# Shaping an antibody for a YdeI/OmpD-like protein

The starting design is an antibody Fv set against the N-terminal loop and a helical face of a bacteriocin resistance YdeI/OmpD-like protein.

Target: MPSKNISEGVVHRLPNDLRKTLLADENTLELWENITPLARNEWICWVEDAKREDTRLKRINRVSSDLKAGKRRPCCWPGCPHRKK

Starting design: VH: DVQLQESGPSLVKPSQTLSLTCSVTGDSNTRRAWSWIRKFPGNRLEYMGYVSYYGRTAYNPSLKSRISITRDTSKNQYYLDLNSVTTEDTATYYCANRLGRYWGQGTLVTVSA VL: DIVLTQSPATLSVTPGNSVSLSCRASQSVDDELHWYQQKSHESPRLLIKAANQRESGIPSRFSGSGSGTDFTLSINSVETEDFGMYFCQQVLEIPLTFGGGTKLEIK

Folding the sequences together gives this model.
Amino acid sequence: MPSKNISEGVVHRLPNDLRKTLLADENTLELWENITPLARNEWICWVEDAKREDTRLKRINRVSSDLKAGKRRPCCWPGCPHRKK
Amino acid sequence: DVQLQESGPSLVKPSQTLSLTCSVTGDSNTRRAWSWIRKFPGNRLEYMGYVSYYGRTAYNPSLKSRISITRDTSKNQYYLDLNSVTTEDTATYYCANRLGRYWGQGTLVTVSA
Amino acid sequence: DIVLTQSPATLSVTPGNSVSLSCRASQSVDDELHWYQQKSHESPRLLIKAANQRESGIPSRFSGSGSGTDFTLSINSVETEDFGMYFCQQVLEIPLTFGGGTKLEIK
């Protein structure tokens, strides 16, 4: 089973726009690789939950800034509805 | 400003372990992953694997039983061990950062009886 | 493993002319493809990342295009310092395979 170069979520694949943002900064990329698969799944699901493109872009930017601030999951979000219980 | 230098033996006997060091200087970035890549005679490049700042590794599956990439972040050094070498492991070995912007000059390792 | 096929194997060009180098993947790699230059006795030099993003310090005569399985590196008005080997690398799936290279040489 082939492994992706950049780690993804549990049920969510890493979308191309978020992937490019992670690749733009090695520090952000290392932080992304150091969180759990479940945490990555939450970030991806949160980004994809945006209905408007401008909200999506804001969330993508916040993934980077929040990871650098030491946050491992999106703040104040009820969690991904797609993960198994 | 960032400089990478590979070091280690230039000749290794078959069945032995090939061990190389990548020394990094002039790097102000606090977190990077470092890769090993080799170039065979005939200009074929092969990605070997990387080690992250936090110690995670990813290896080429064709090498997975023989390869180990480790690090010492306090010395800013990154190590390649390749076990049970054969003449087919003769190559120029490079270290590079994971994203491929910085490369060492390369070191030729010949595997010969 | 994703196989990258570069063509042509050798490309002869007179300085001042423009060239295109091809890289084809055995399956889609989206835009996760890098281009490197390697001159004799030097290490590889990253030219283009993510199919079309020129790396800092790379002359504007270099450009990349394509997505999916078909990718092109273009060199506008080749200069004498451009001669050497060019490699593509897919960075979507491990192992991060390289193409076999194209040698750019003086005509």

Numbering is sequential along each chain. Binder residues carry VH or VL, and unmarked residues are the target's. VH Arg32 and VH Arg98 form salt bridges with Glu26, Glu30 and Glu33, while VL Asp31 and VL Glu32 pair with Lys20 and Arg19. The third VL loop follows the target from Pro2 to Asn5.

All structures and binding effects here are computed, not measured in a laboratory.

## Trial 1

Do VH arginine 31 to lysine and VH leucine 99 to phenylalanine tighten the predicted hold? Seemingly not; it stays similar. The lysine loses the arginine's hydrogen bond to Asn27 and its packing on Glu30. The ring adds Leu29 to the contacts with Leu23 and Glu26, so loss and gain may cancel.

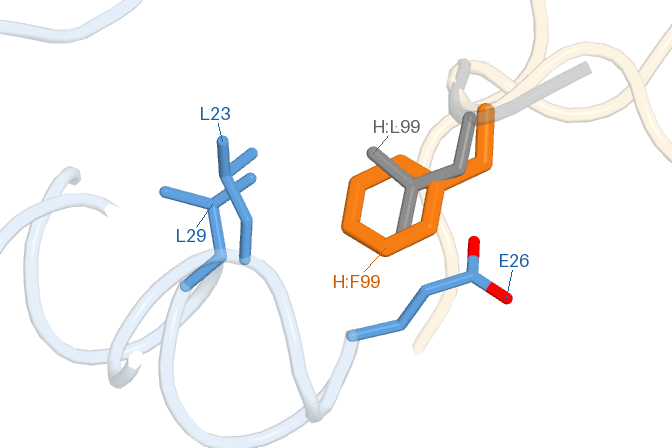
VH leucine 99 to phenylalanine, with the old side chain gray, the new one orange, and target Leu23, Glu26 and Leu29 blue. Here and below, any dashes link polar atoms that lie close in one sampled model; some don't hold up in repeat predictions, and the text doesn't count them.

## Trial 2

Is the variant with VH arginine 98 to glycine and VL aspartate 31 to glutamate predicted to be stronger or weaker? Much weaker. No reliable bound arrangement emerges, so its contacts are unknown. Glycine cannot reproduce the arginine's salt bridges to Glu30 and Glu33 or its hydrogen bond to the Asn5 backbone, though the glutamate may also contribute.

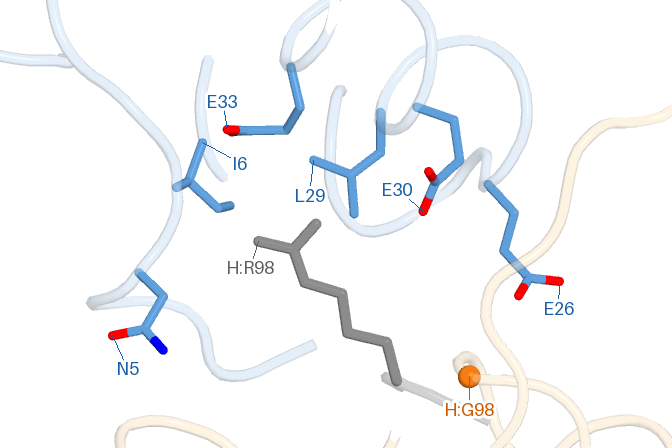
VH arginine 98 to glycine, with target Asn5, Leu29, Glu30 and Glu33.

## Trial 3

Do VH tyrosine 53 to arginine and VL leucine 96 to lysine leave less predicted affinity? No, about the same. The backbone hydrogen bond from VH position 53 to Glu30 goes, but VH Asn29 gains a bond to Asn27. The lysine still rests on Asn5, probably through its hydrocarbon stem.

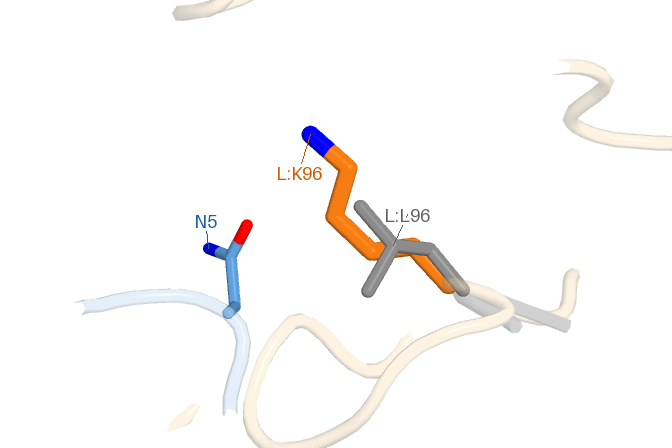
VL leucine 96 to lysine, with target Asn5.

## Trial 4

With VH arginine 31 to serine and VL isoleucine 94 to leucine, is the modelled grip tighter? Seemingly not; it hardly changes. Serine gives up packing on Glu30 but still hydrogen-bonds to Asn27. Leucine shifts its packing from Asn5 to Ser3 and keeps the backbone bond to Ser3.

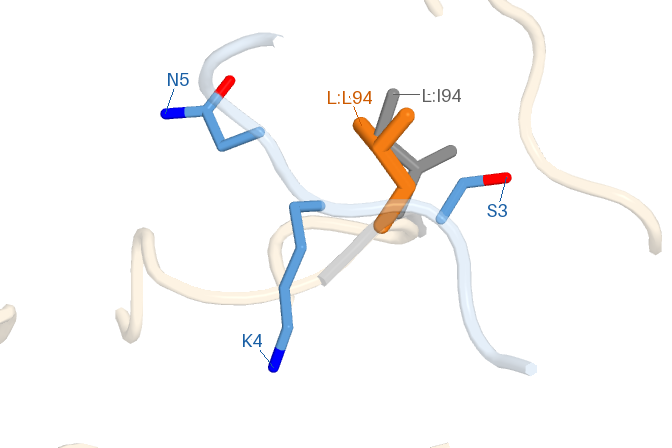
VL isoleucine 94 to leucine, with target Ser3, Lys4 and Asn5.

## Trial 5

Do VH arginine 31 to serine and VL leucine 92 to tryptophan make a stronger or weaker predicted binder? A stronger one, and both are carried forward. Serine retains the Asn27 bond. Tryptophan keeps the backbone bond to Asn5 and lies against Lys4, whose long stem suits a broad ring, although VL Glu93 loses its salt bridge to that lysine. The new packing plausibly helps, but neither replacement is tested alone.

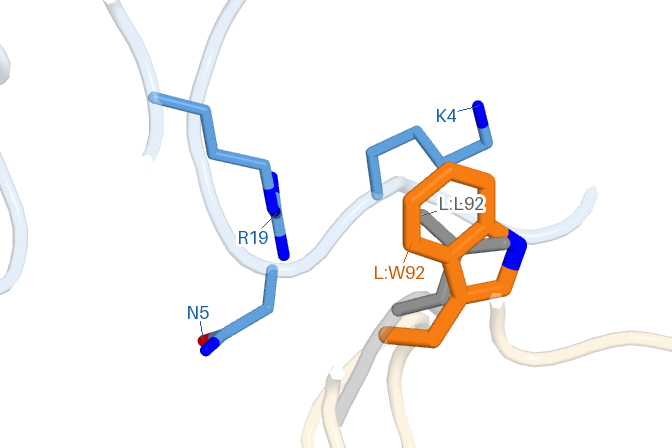
VL leucine 92 to tryptophan, with target Lys4, Asn5 and Arg19.

## Trial 6

Does predicted affinity fall below the best design so far with VL aspartate 31 to tryptophan and VL isoleucine 94 to serine? Yes, it falls. Tryptophan hydrogen-bonds to Asn16 and touches Arg19, Lys20 and Leu23, but forfeits the Lys20 salt bridge. Serine preserves the backbone bond to Ser3. Wider contact may not repay the lost charge.

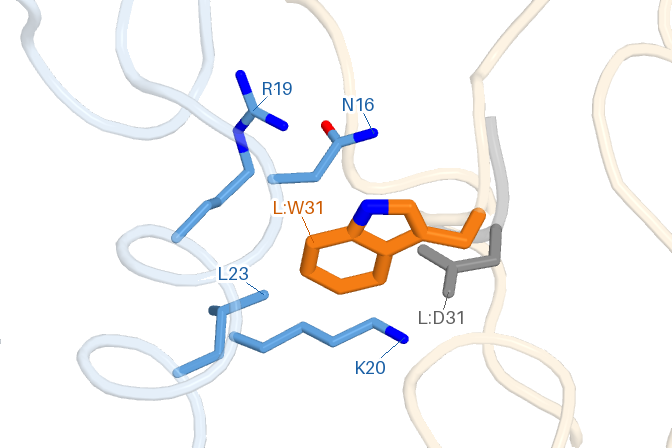
VL aspartate 31 to tryptophan, with target Asn16, Arg19, Lys20 and Leu23.

## Trial 7

Do VL aspartate 30 to tyrosine and VL leucine 96 to phenylalanine firm up the computed hold? Seemingly not; it loosens. Like their predecessors, the tyrosine only grazes Asn16 and the phenylalanine sits on Asn5. These contacts explain little, though removing an acid near a basic patch may be costly.

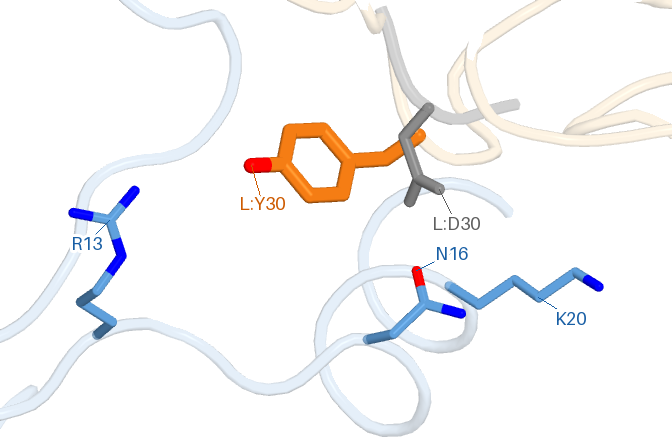
VL aspartate 30 to tyrosine, with target Arg13, Asn16 and Lys20.

## Trial 8

Is binding expected to be stronger or weaker with VH leucine 99 to glycine and VL valine 91 to isoleucine? Weaker. Glycine gives up the leucine's packing against Glu26, perhaps leaving a gap. Isoleucine keeps the backbone hydrogen bond to Asn5, but its added bulk could also matter.

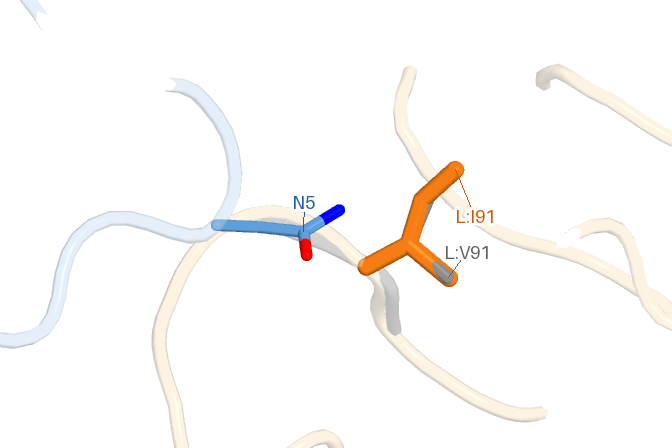
VL valine 91 to isoleucine, with target Asn5.

## Trial 9

Do VH tyrosine 54 to phenylalanine and VL glutamate 93 to tyrosine leave less predicted affinity? No, more, and both join the best design so far. Phenylalanine covers Glu30, Leu31 and Asn34 without needing a hydroxyl. The glutamate, already without its salt bridge, touched only Pro2, whereas tyrosine meets both Pro2 and Lys4. VH Tyr53 also regains a backbone bond to Glu30, which had lapsed in trial 5. Either replacement could be responsible.

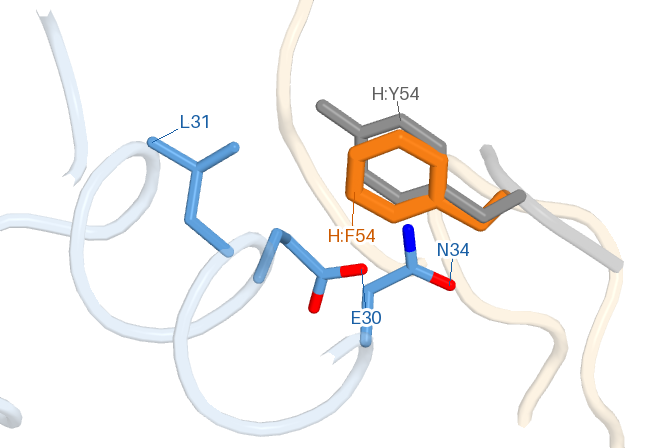
VH tyrosine 54 to phenylalanine, with target Glu30, Leu31 and Asn34.

## Trial 10

Does the variant with VH serine 52 to glycine and VH phenylalanine 54 to valine hold more tightly in the model? Seemingly not; its grip slackens. VH position 52 only brushes Glu30 either way. Valine reaches Asn34 alone, apparently too small to span the helix, and neighboring hydrogen bonds to Asn27 and Glu30 disappear.

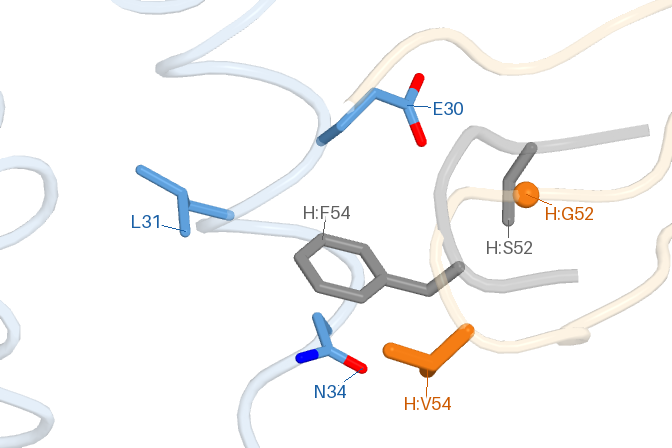
VH serine 52 to glycine and VH phenylalanine 54 to valine, with target Glu30, Leu31 and Asn34.

## Trial 11

Do VL aspartate 30 to tyrosine and VL valine 91 to isoleucine give a stronger or weaker predicted binder? A far weaker one. VL Asp30 by now forms a salt bridge with Arg19, while tyrosine finds no lasting contact, and VL Glu32 loses its own bridge to Arg19. Isoleucine adds contact with Leu23, but the broken charge pairs probably count for more.

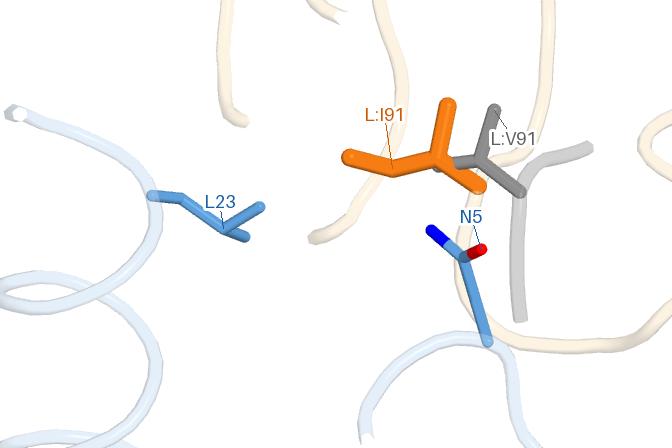
VL valine 91 to isoleucine, with target Asn5 and Leu23.

## Trial 12

Is less predicted affinity retained with VH alanine 33 to tyrosine and VL aspartate 31 to glutamate? Yes, far less. Glutamate preserves the Lys20 salt bridge. Tyrosine presses against Glu26, Leu29 and Glu30, where alanine made little contact. Meanwhile VH Arg32 loses its bridge to Glu26 and VH Ser31 leaves Asn27, suggesting that bulk displaces the loop.

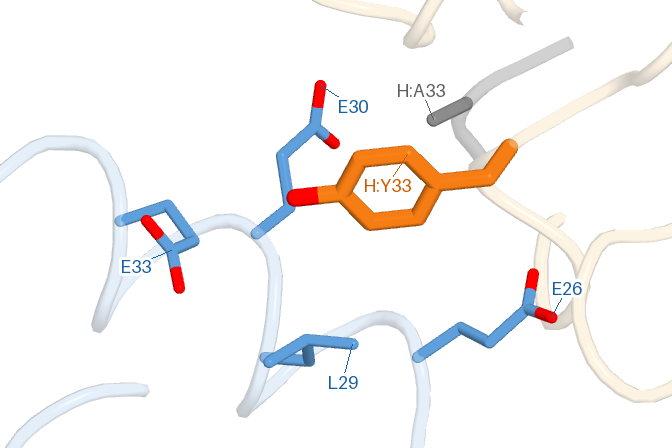
VH alanine 33 to tyrosine, with target Glu26, Leu29, Glu30 and Glu33.

## Trial 13

Do VH alanine 33 to lysine and VL leucine 96 to phenylalanine tighten the modelled grip? Seemingly not; it loosens sharply. Phenylalanine stays on Asn5, and lysine merely skims the nearby glutamates despite its complementary charge. VH Ser31 and VH Arg32 suffer the same losses as in trial 12, again suggesting crowding.

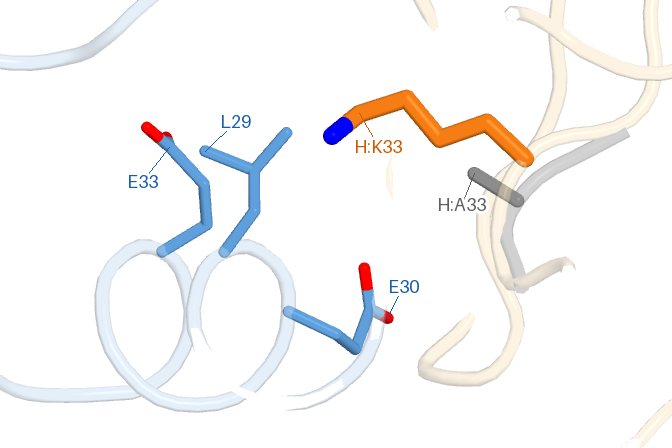
VH alanine 33 to lysine, with target Leu29, Glu30 and Glu33.

## Trial 14

Are VH alanine 58 to asparagine and VL isoleucine 94 to leucine predicted to strengthen or weaken binding? They strengthen it, and both are kept. Neither residue at VH position 58 consistently touches the target, and leucine repeats the isoleucine's contacts with Ser3, Lys4 and Asn5. VH Arg56 gains a hydrogen bond to Asn34, so the benefit may be indirect.

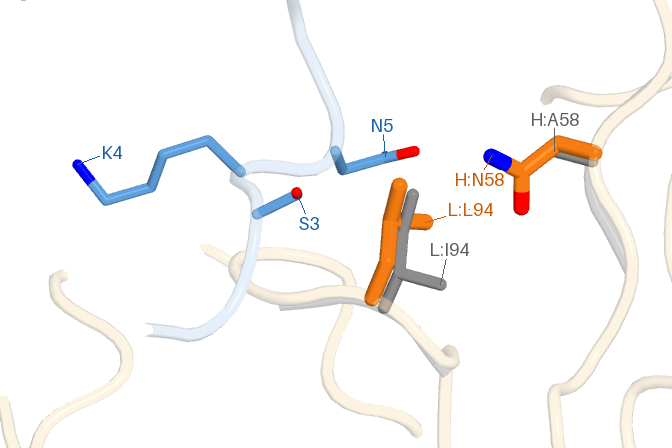
VH alanine 58 to asparagine and VL isoleucine 94 to leucine, with target Ser3, Lys4 and Asn5.

## Trial 15

Do VH phenylalanine 54 to isoleucine and VL glutamate 32 to leucine leave less computed affinity? Yes, much less. Isoleucine, like valine, keeps only Asn34. Leucine still touches Arg19 but cannot pair with its charge, and VH Arg98 loses its bridge to Glu33. Damage on both chains probably adds up.

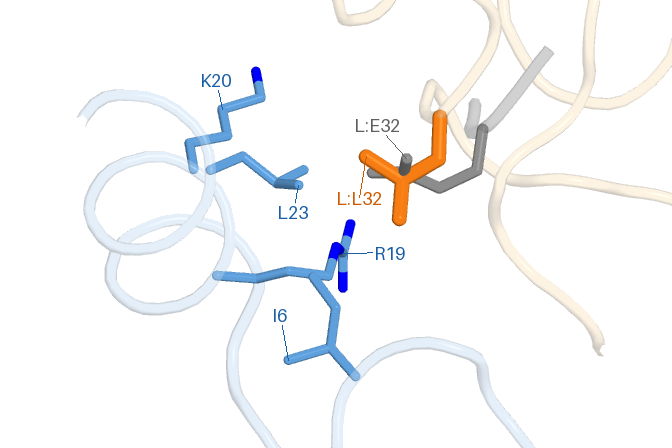
VL glutamate 32 to leucine, with target Arg19, Lys20 and Leu23.

## Trial 16

With VH asparagine 29 to glycine and VL valine 91 to alanine, is the predicted hold tighter? Seemingly not; it stays similar, so neither is kept. VH position 29 scarcely meets the target either way, and alanine maintains the Asn5 hydrogen bond, which needs only the backbone.

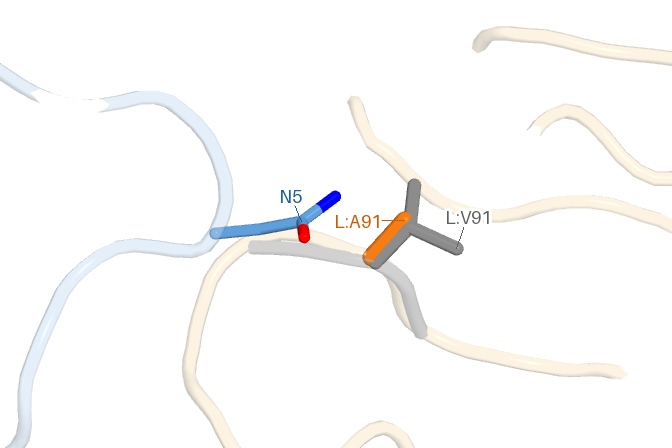
VL valine 91 to alanine, with target Asn5.

## What the target asks of a binder

The best design overall comes from trial 14 and is predicted to bind far better than the start. It carries VH Ser31, Phe54 and Asn58, and VL Trp92, Tyr93 and Leu94.

Final design: VH: DVQLQESGPSLVKPSQTLSLTCSVTGDSNTSRAWSWIRKFPGNRLEYMGYVSYFGRTNYNPSLKSRISITRDTSKNQYYLDLNSVTTEDTATYYCANRLGRYWGQGTLVTVSA VL: DIVLTQSPATLSVTPGNSVSLSCRASQSVDDELHWYQQKSHESPRLLIKAANQRESGIPSRFSGSGSGTDFTLSINSVETEDFGMYFCQQVWYLPLTFGGGTKLEIK

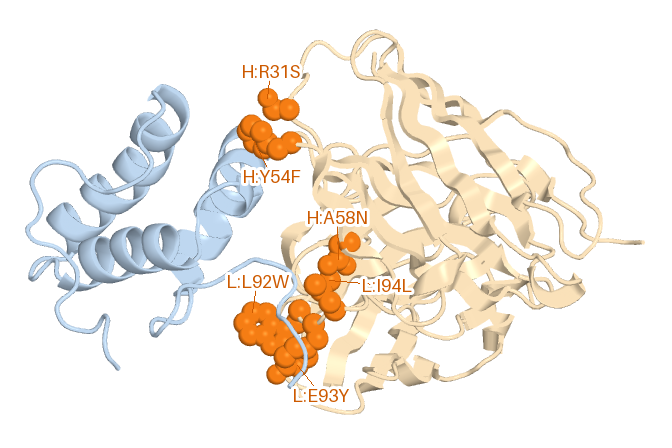
The whole final complex, with the target pale blue, the binder pale orange and side chains that differ from the start as orange spheres.

The predictions favor matching two oppositely charged patches. VH Arg32 and VH Arg98 face the target's Glu26, Glu30 and Glu33, while acids at VL positions 30 to 32 face Arg19 and Lys20.

They also favor an aromatic ring at VH position 54 across Glu30, Leu31 and Asn34, and rings at VL positions 92 and 93 beside Lys4 and Pro2. Backbone bonds from VL positions 91, 92 and 94 secure the target's Ser3 and Asn5. Serine suffices at VH position 31, and VH position 99 appears to need a hydrophobic side chain.

They argue against enlarging VH Ala33, shrinking VH Phe54 or removing the paired charges. Every variant with VL Glu31, VL Ile91 or VL Phe96 is also predicted to be weaker, though always alongside a second replacement that could explain it.